User: My target is a Streptococcus toxin of the RelE/ParE family, from a type II toxin-antitoxin system: MDRYKVELAPEVFEQIQSIKNYITVVLQSLVNADRTVERIFDDLERLELFPERGFDADEKVGVQLSKHVKSRGISISKGSYLAFYTIKEDEKLVYVTHLVSSKSDYASLFKL

The starting binder is a nanobody: EVQLVESGGGLVQAGGSLRLSCVASGITISRHWMAWYRQPPGNERDWVATIVLSFVYYADSVKGRFTVSRDNAKNTLYLQMNSLEPEDTATYYCWDDNVGIWGQGTLVTVSS

How does it sit on the toxin?

Model: It covers a mostly helical surface. With each chain numbered sequentially, binder Trp33 in CDR1 lies against target Ile16, Gln17, Val37 and Phe41. In CDR2, binder Val52, Leu53 and Phe55 gather around the same Phe41, while Tyr57 covers target Pro10 and Phe13. Polar links join binder Arg31, Ser54 and Asp97 to target Asp42, Glu45 and Lys20, respectively.

All structures and effects here come from computational prediction of the interface, not from measurement.

User: What does Val52→Leu do as a first step?

Model: It brings a large predicted loss. Either residue touches target Phe41, but nearby binder Ser54 loses its backbone hydrogen bond to target Glu45. The bulkier leucine may nudge CDR2 out of place.

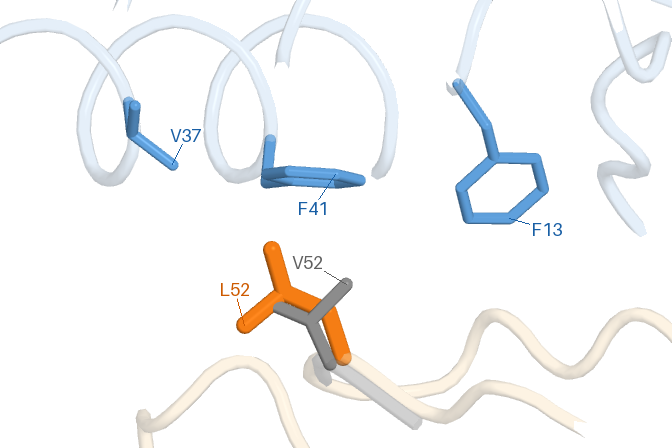
Val52→Leu, with the old side chain gray, the new one orange, and target Phe13, Val37 and Phe41 blue. Throughout, dashed lines are the polar contacts of just the one model drawn; the discussion ignores those that don't recur across predictions.

User: And Phe55→Thr?

Model: Predicted binding is far weaker. The ring lies against target Val6, Leu8, Phe13, Phe41, Leu44 and Glu45, a mostly hydrophobic patch that small, polar threonine probably cannot fill. The variant has no reliable placement on the toxin.

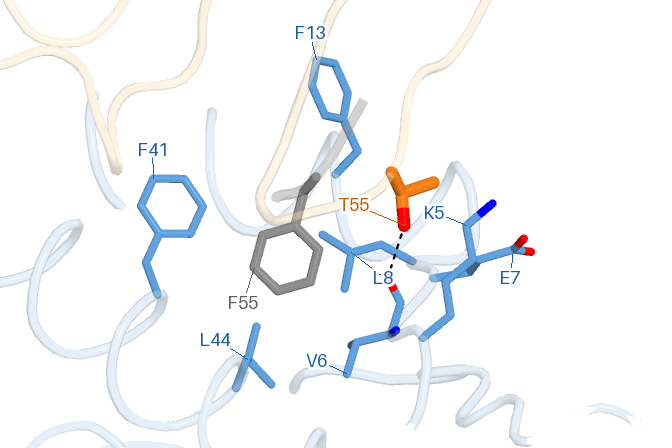
Phe55→Thr with target residues including Val6, Leu8, Phe13, Phe41 and Leu44.

User: What about Arg31→Phe in CDR1?

Model: That is predicted to be severely damaging. It removes the positive charge that pairs with target Asp42, which plausibly explains the loss, though the new complex is too uncertain to show what the ring does.

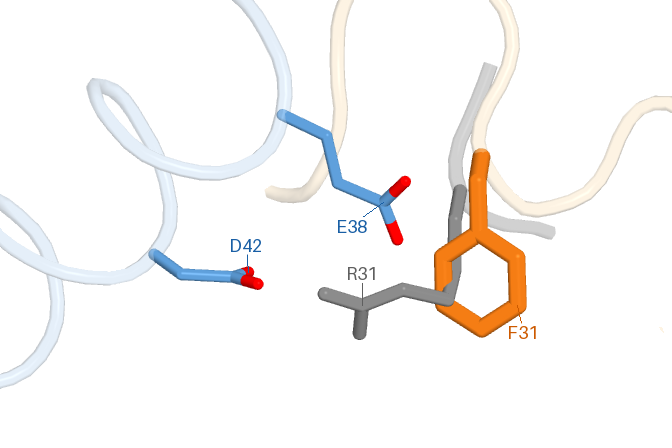
Arg31→Phe with target Glu38 and Asp42.

User: How does Phe55→Pro fare?

Model: It is predicted to bind far more weakly. No dependable pose emerges. Proline gives up the ring's broad hydrophobic contact and restricts the backbone, so it may also distort the loop.

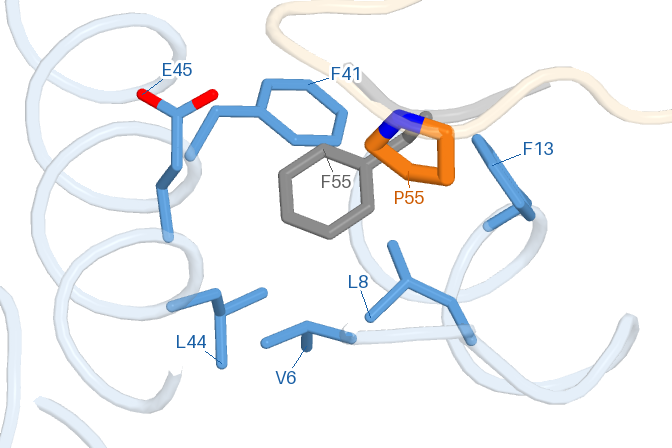
Phe55→Pro laid onto the earlier design's pose, with target Val6, Leu8, Phe13, Phe41, Leu44 and Glu45.

User: What happens with Trp33→Asn?

Model: The predicted loss is large. Tryptophan spans target Ile16, Gln17, Val37 and Phe41, a surface probably too wide and nonpolar for a small amide. Where the variant would sit is unclear.

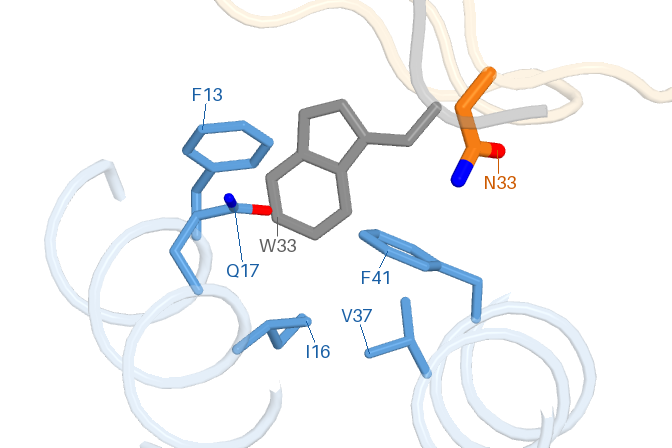
Trp33→Asn with target Phe13, Ile16, Gln17, Val37 and Phe41.

User: And Asp97→Glu, in CDR3?

Model: This change is predicted to be advantageous and enters the parent sequence. Glutamate keeps the salt bridge and backbone hydrogen bond to target Lys20, rests against that lysine, and adds a hydrogen bond to target Gln17. These additions seem to outweigh binder Phe55 losing contact with target Phe13.

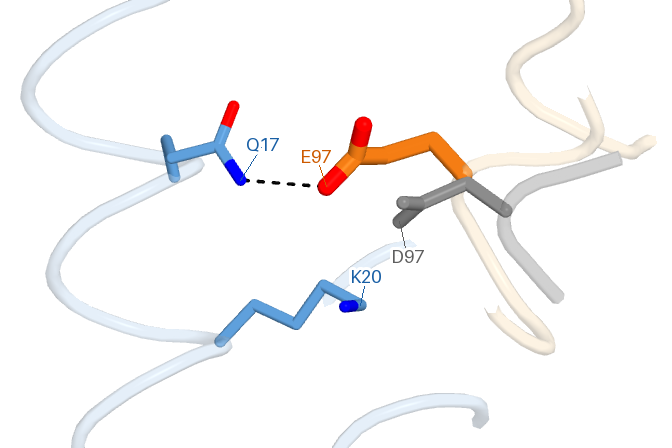
Asp97→Glu with target Gln17 and Lys20.

User: What does Leu53→Val do to that parent sequence?

Model: Predicted binding becomes much weaker. Leucine reaches target Phe41, Asp42 and Glu45, whereas the shorter valine touches only Glu45. Binder Ser54 and Glu97 also lose their backbone hydrogen bonds to the target. Binder Arg31 gains a salt bridge to target Glu38, and binder Phe55 regains target Phe13, but leucine's reach apparently matters more.

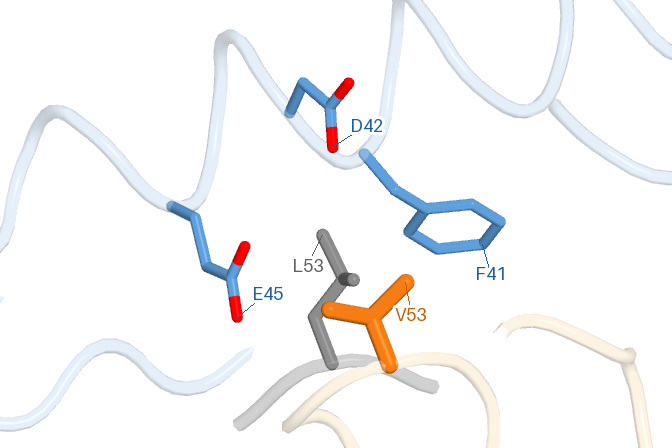
Leu53→Val with target Phe41, Asp42 and Glu45.

User: How about Glu97→Asn?

Model: It is predicted to bind more tightly, so Asn97 goes into the parent sequence. The salt bridge and packing with target Lys20 disappear, while the backbone hydrogen bond to it and the hydrogen bond to target Gln17 remain. A negative charge here thus seems dispensable. Binder Arg31 also picks up a salt bridge to target Glu38, which may contribute.

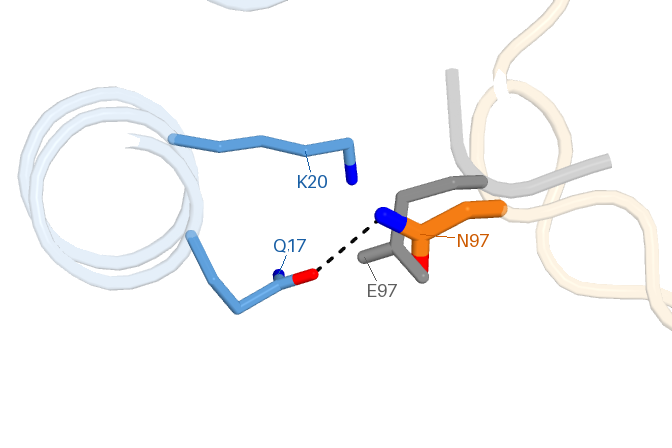
Glu97→Asn with target Gln17 and Lys20.

User: What follows from Ser54→Tyr?

Model: A predicted loss. Serine makes both side-chain and backbone hydrogen bonds to target Glu45. Tyrosine merely leans on that glutamate, and binder Leu53 loses touch with it. A small hydroxyl side chain likely suits the carboxylate better than a bulky ring.

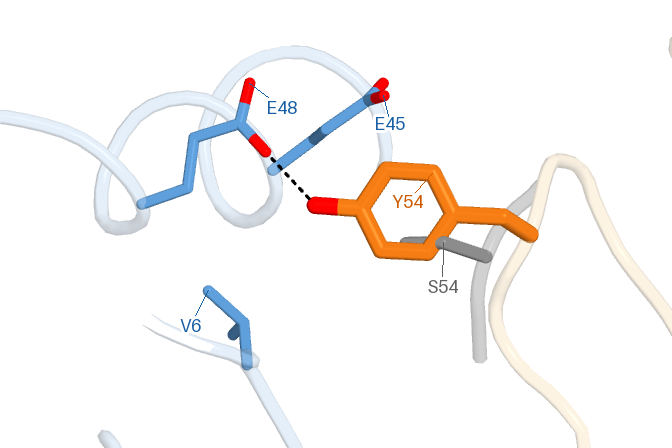
Ser54→Tyr with target Val6, Glu45 and Glu48.

User: And Asn97→Gln?

Model: This step is predicted to be strongly damaging. Glutamine, one methylene longer, makes the same hydrogen bonds to target Gln17 and Lys20, so the contacts do not explain the result.

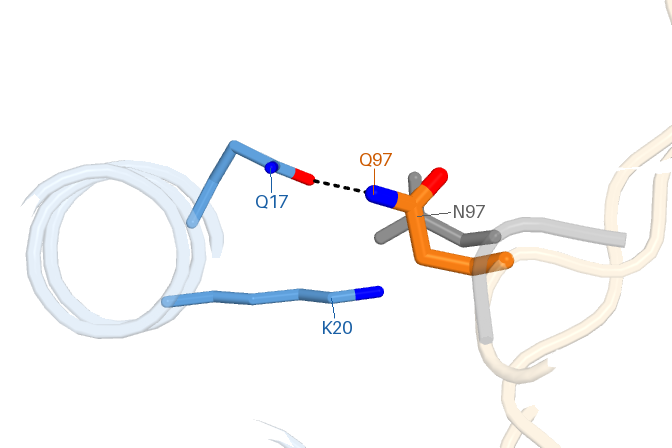
Asn97→Gln with target Gln17 and Lys20.

User: What is the effect of Trp33→His?

Model: Predicted binding is far weaker, and the variant cannot be placed with confidence. Histidine is aromatic, but probably too small and polar to replace tryptophan across target Ile16, Val37 and Phe41.

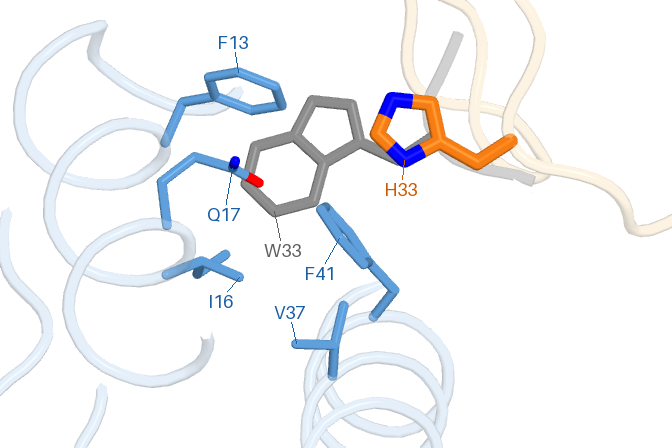
Trp33→His with target Phe13, Ile16, Gln17, Val37 and Phe41.

User: What about Trp33→Asn on the current parent sequence?

Model: It is again a large predicted loss, with no trustworthy pose. Having Asn97 in the binder evidently does not make up for the missing tryptophan contacts.

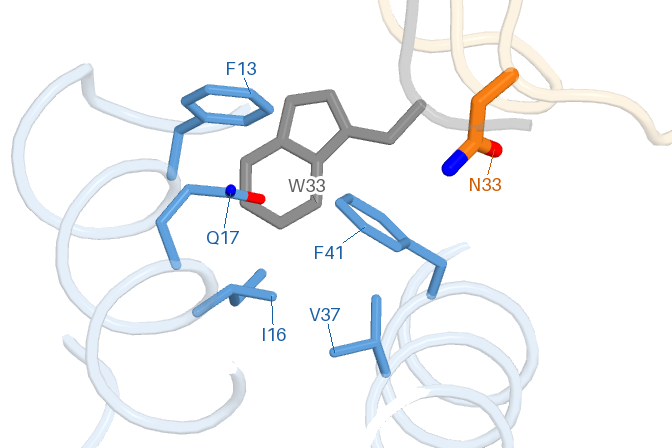
Trp33→Asn with target Phe13, Ile16, Gln17, Val37 and Phe41.

User: How does Asn98→Met in CDR3 turn out?

Model: It is predicted to bind more weakly. Asparagine only grazes target Lys20, Leu30 and Asp34. Methionine settles against target Asp34, Val37 and Glu38, but binder Arg31 loses its salt bridge to that Glu38. Nonpolar contact with a largely acidic patch may be a poor trade for a charge pair.

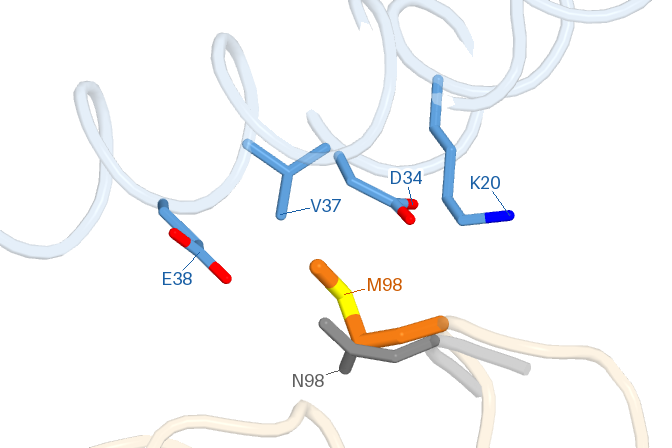
Asn98→Met with target Lys20, Asp34, Val37 and Glu38.

User: And Phe55→Leu?

Model: The predicted loss is large. Of the ring's target partners, leucine retains only Val6, suggesting that hydrophobicity without the shape is insufficient. New packing between binder Arg31 and target Glu38, and a hydrogen bond from binder Ser54 to target Glu48, do not compensate.

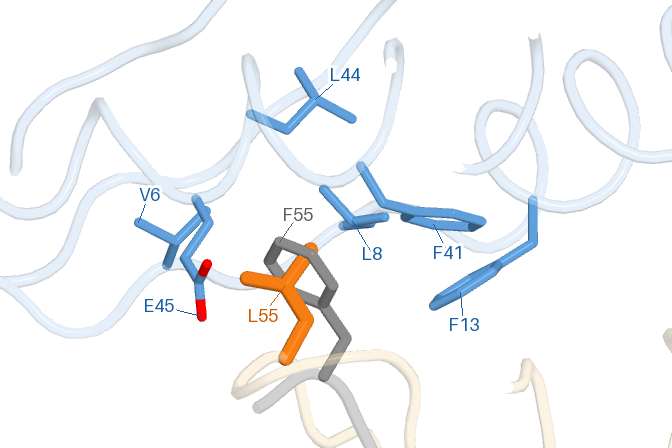
Phe55→Leu with target Val6, Leu8, Phe13, Phe41, Leu44 and Glu45.

User: What does Trp33→Phe do?

Model: It is predicted to be very damaging, and leaves the binding arrangement uncertain. Since a nonpolar ring fares poorly alongside histidine and asparagine, this surface probably needs the full breadth of tryptophan's fused rings.

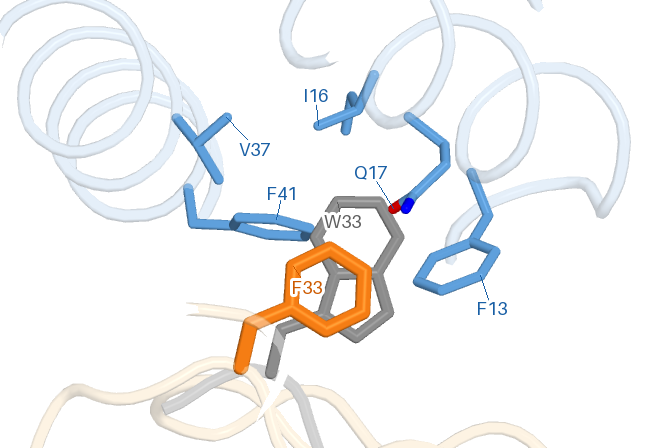
Trp33→Phe with target Phe13, Ile16, Gln17, Val37 and Phe41.

User: What about Tyr57→Leu in CDR2?

Model: Predicted binding is stronger, and the change joins the parent sequence. Leucine keeps tyrosine's contacts with target Pro10 and Phe13, and binder Trp33 now reaches that Phe13 too. The smaller side chain may let these hydrophobic groups nest more closely.

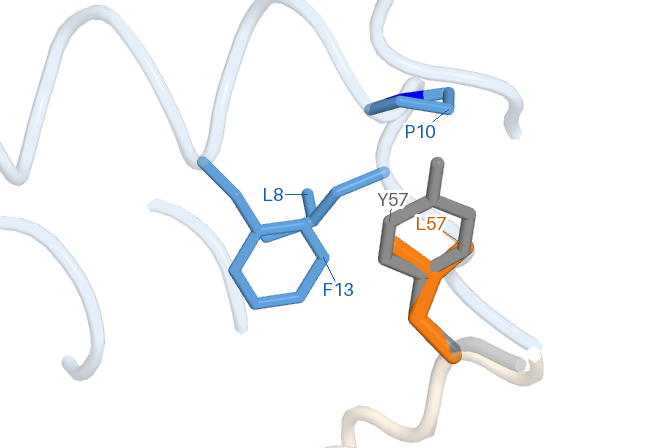
Tyr57→Leu with target Leu8, Pro10 and Phe13.

User: And Phe55→Ile?

Model: That is a predicted loss. Isoleucine touches target Leu8 and Phe13 but gives up Val6, Phe41, Leu44 and Glu45. A branched chain seems unable to span the patch as the flat ring does.

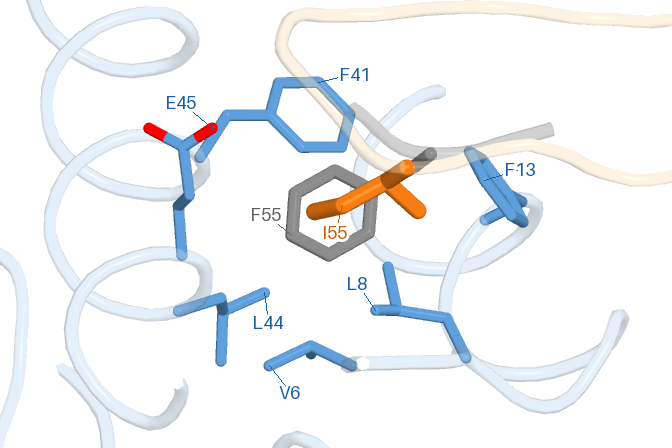
Phe55→Ile with target Val6, Leu8, Phe13, Phe41, Leu44 and Glu45.

User: Which design comes out best overall?

Model: The one carrying Tyr57→Leu and Asp97→Asn, the latter reached by way of glutamate. It is predicted to bind far more tightly than the start, with a confidently modelled interface: EVQLVESGGGLVQAGGSLRLSCVASGITISRHWMAWYRQPPGNERDWVATIVLSFVLYADSVKGRFTVSRDNAKNTLYLQMNSLEPEDTATYYCWDNNVGIWGQGTLVTVSS

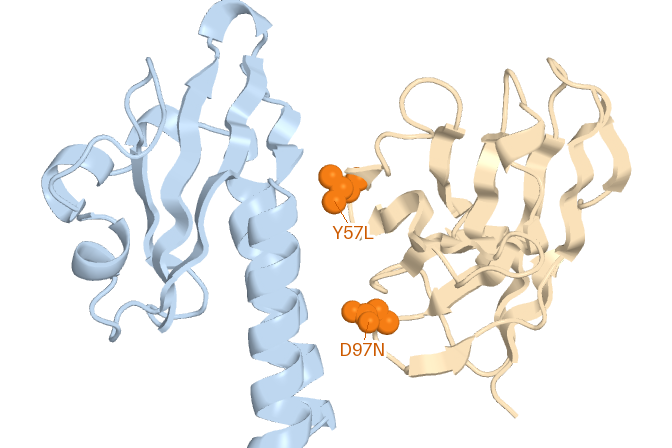
The whole final complex, with the target pale blue, the binder pale orange, and side chains that differ from the start as orange spheres.

User: So what does this target want from a binder?

Model: The predictions favor a hydrophobic core around target Phe13 and Phe41. On the binder, that means tryptophan at 33, phenylalanine at 55, compact valine at 52, the longer leucine at 53, and leucine over tyrosine at 57.

Around that core, they favor binder Arg31 pairing with target Glu38 and Asp42, binder Ser54 hydrogen bonding to target Glu45, and the short, neutral binder Asn97 meeting target Gln17 and Lys20.

They argue against shrinking binder residues 33, 53 or 55, adding bulk at 52, 54 or 98, swapping the charge at 31 for a ring, or lengthening Asn97 to glutamine. Even changes that look conservative can carry a large predicted cost here.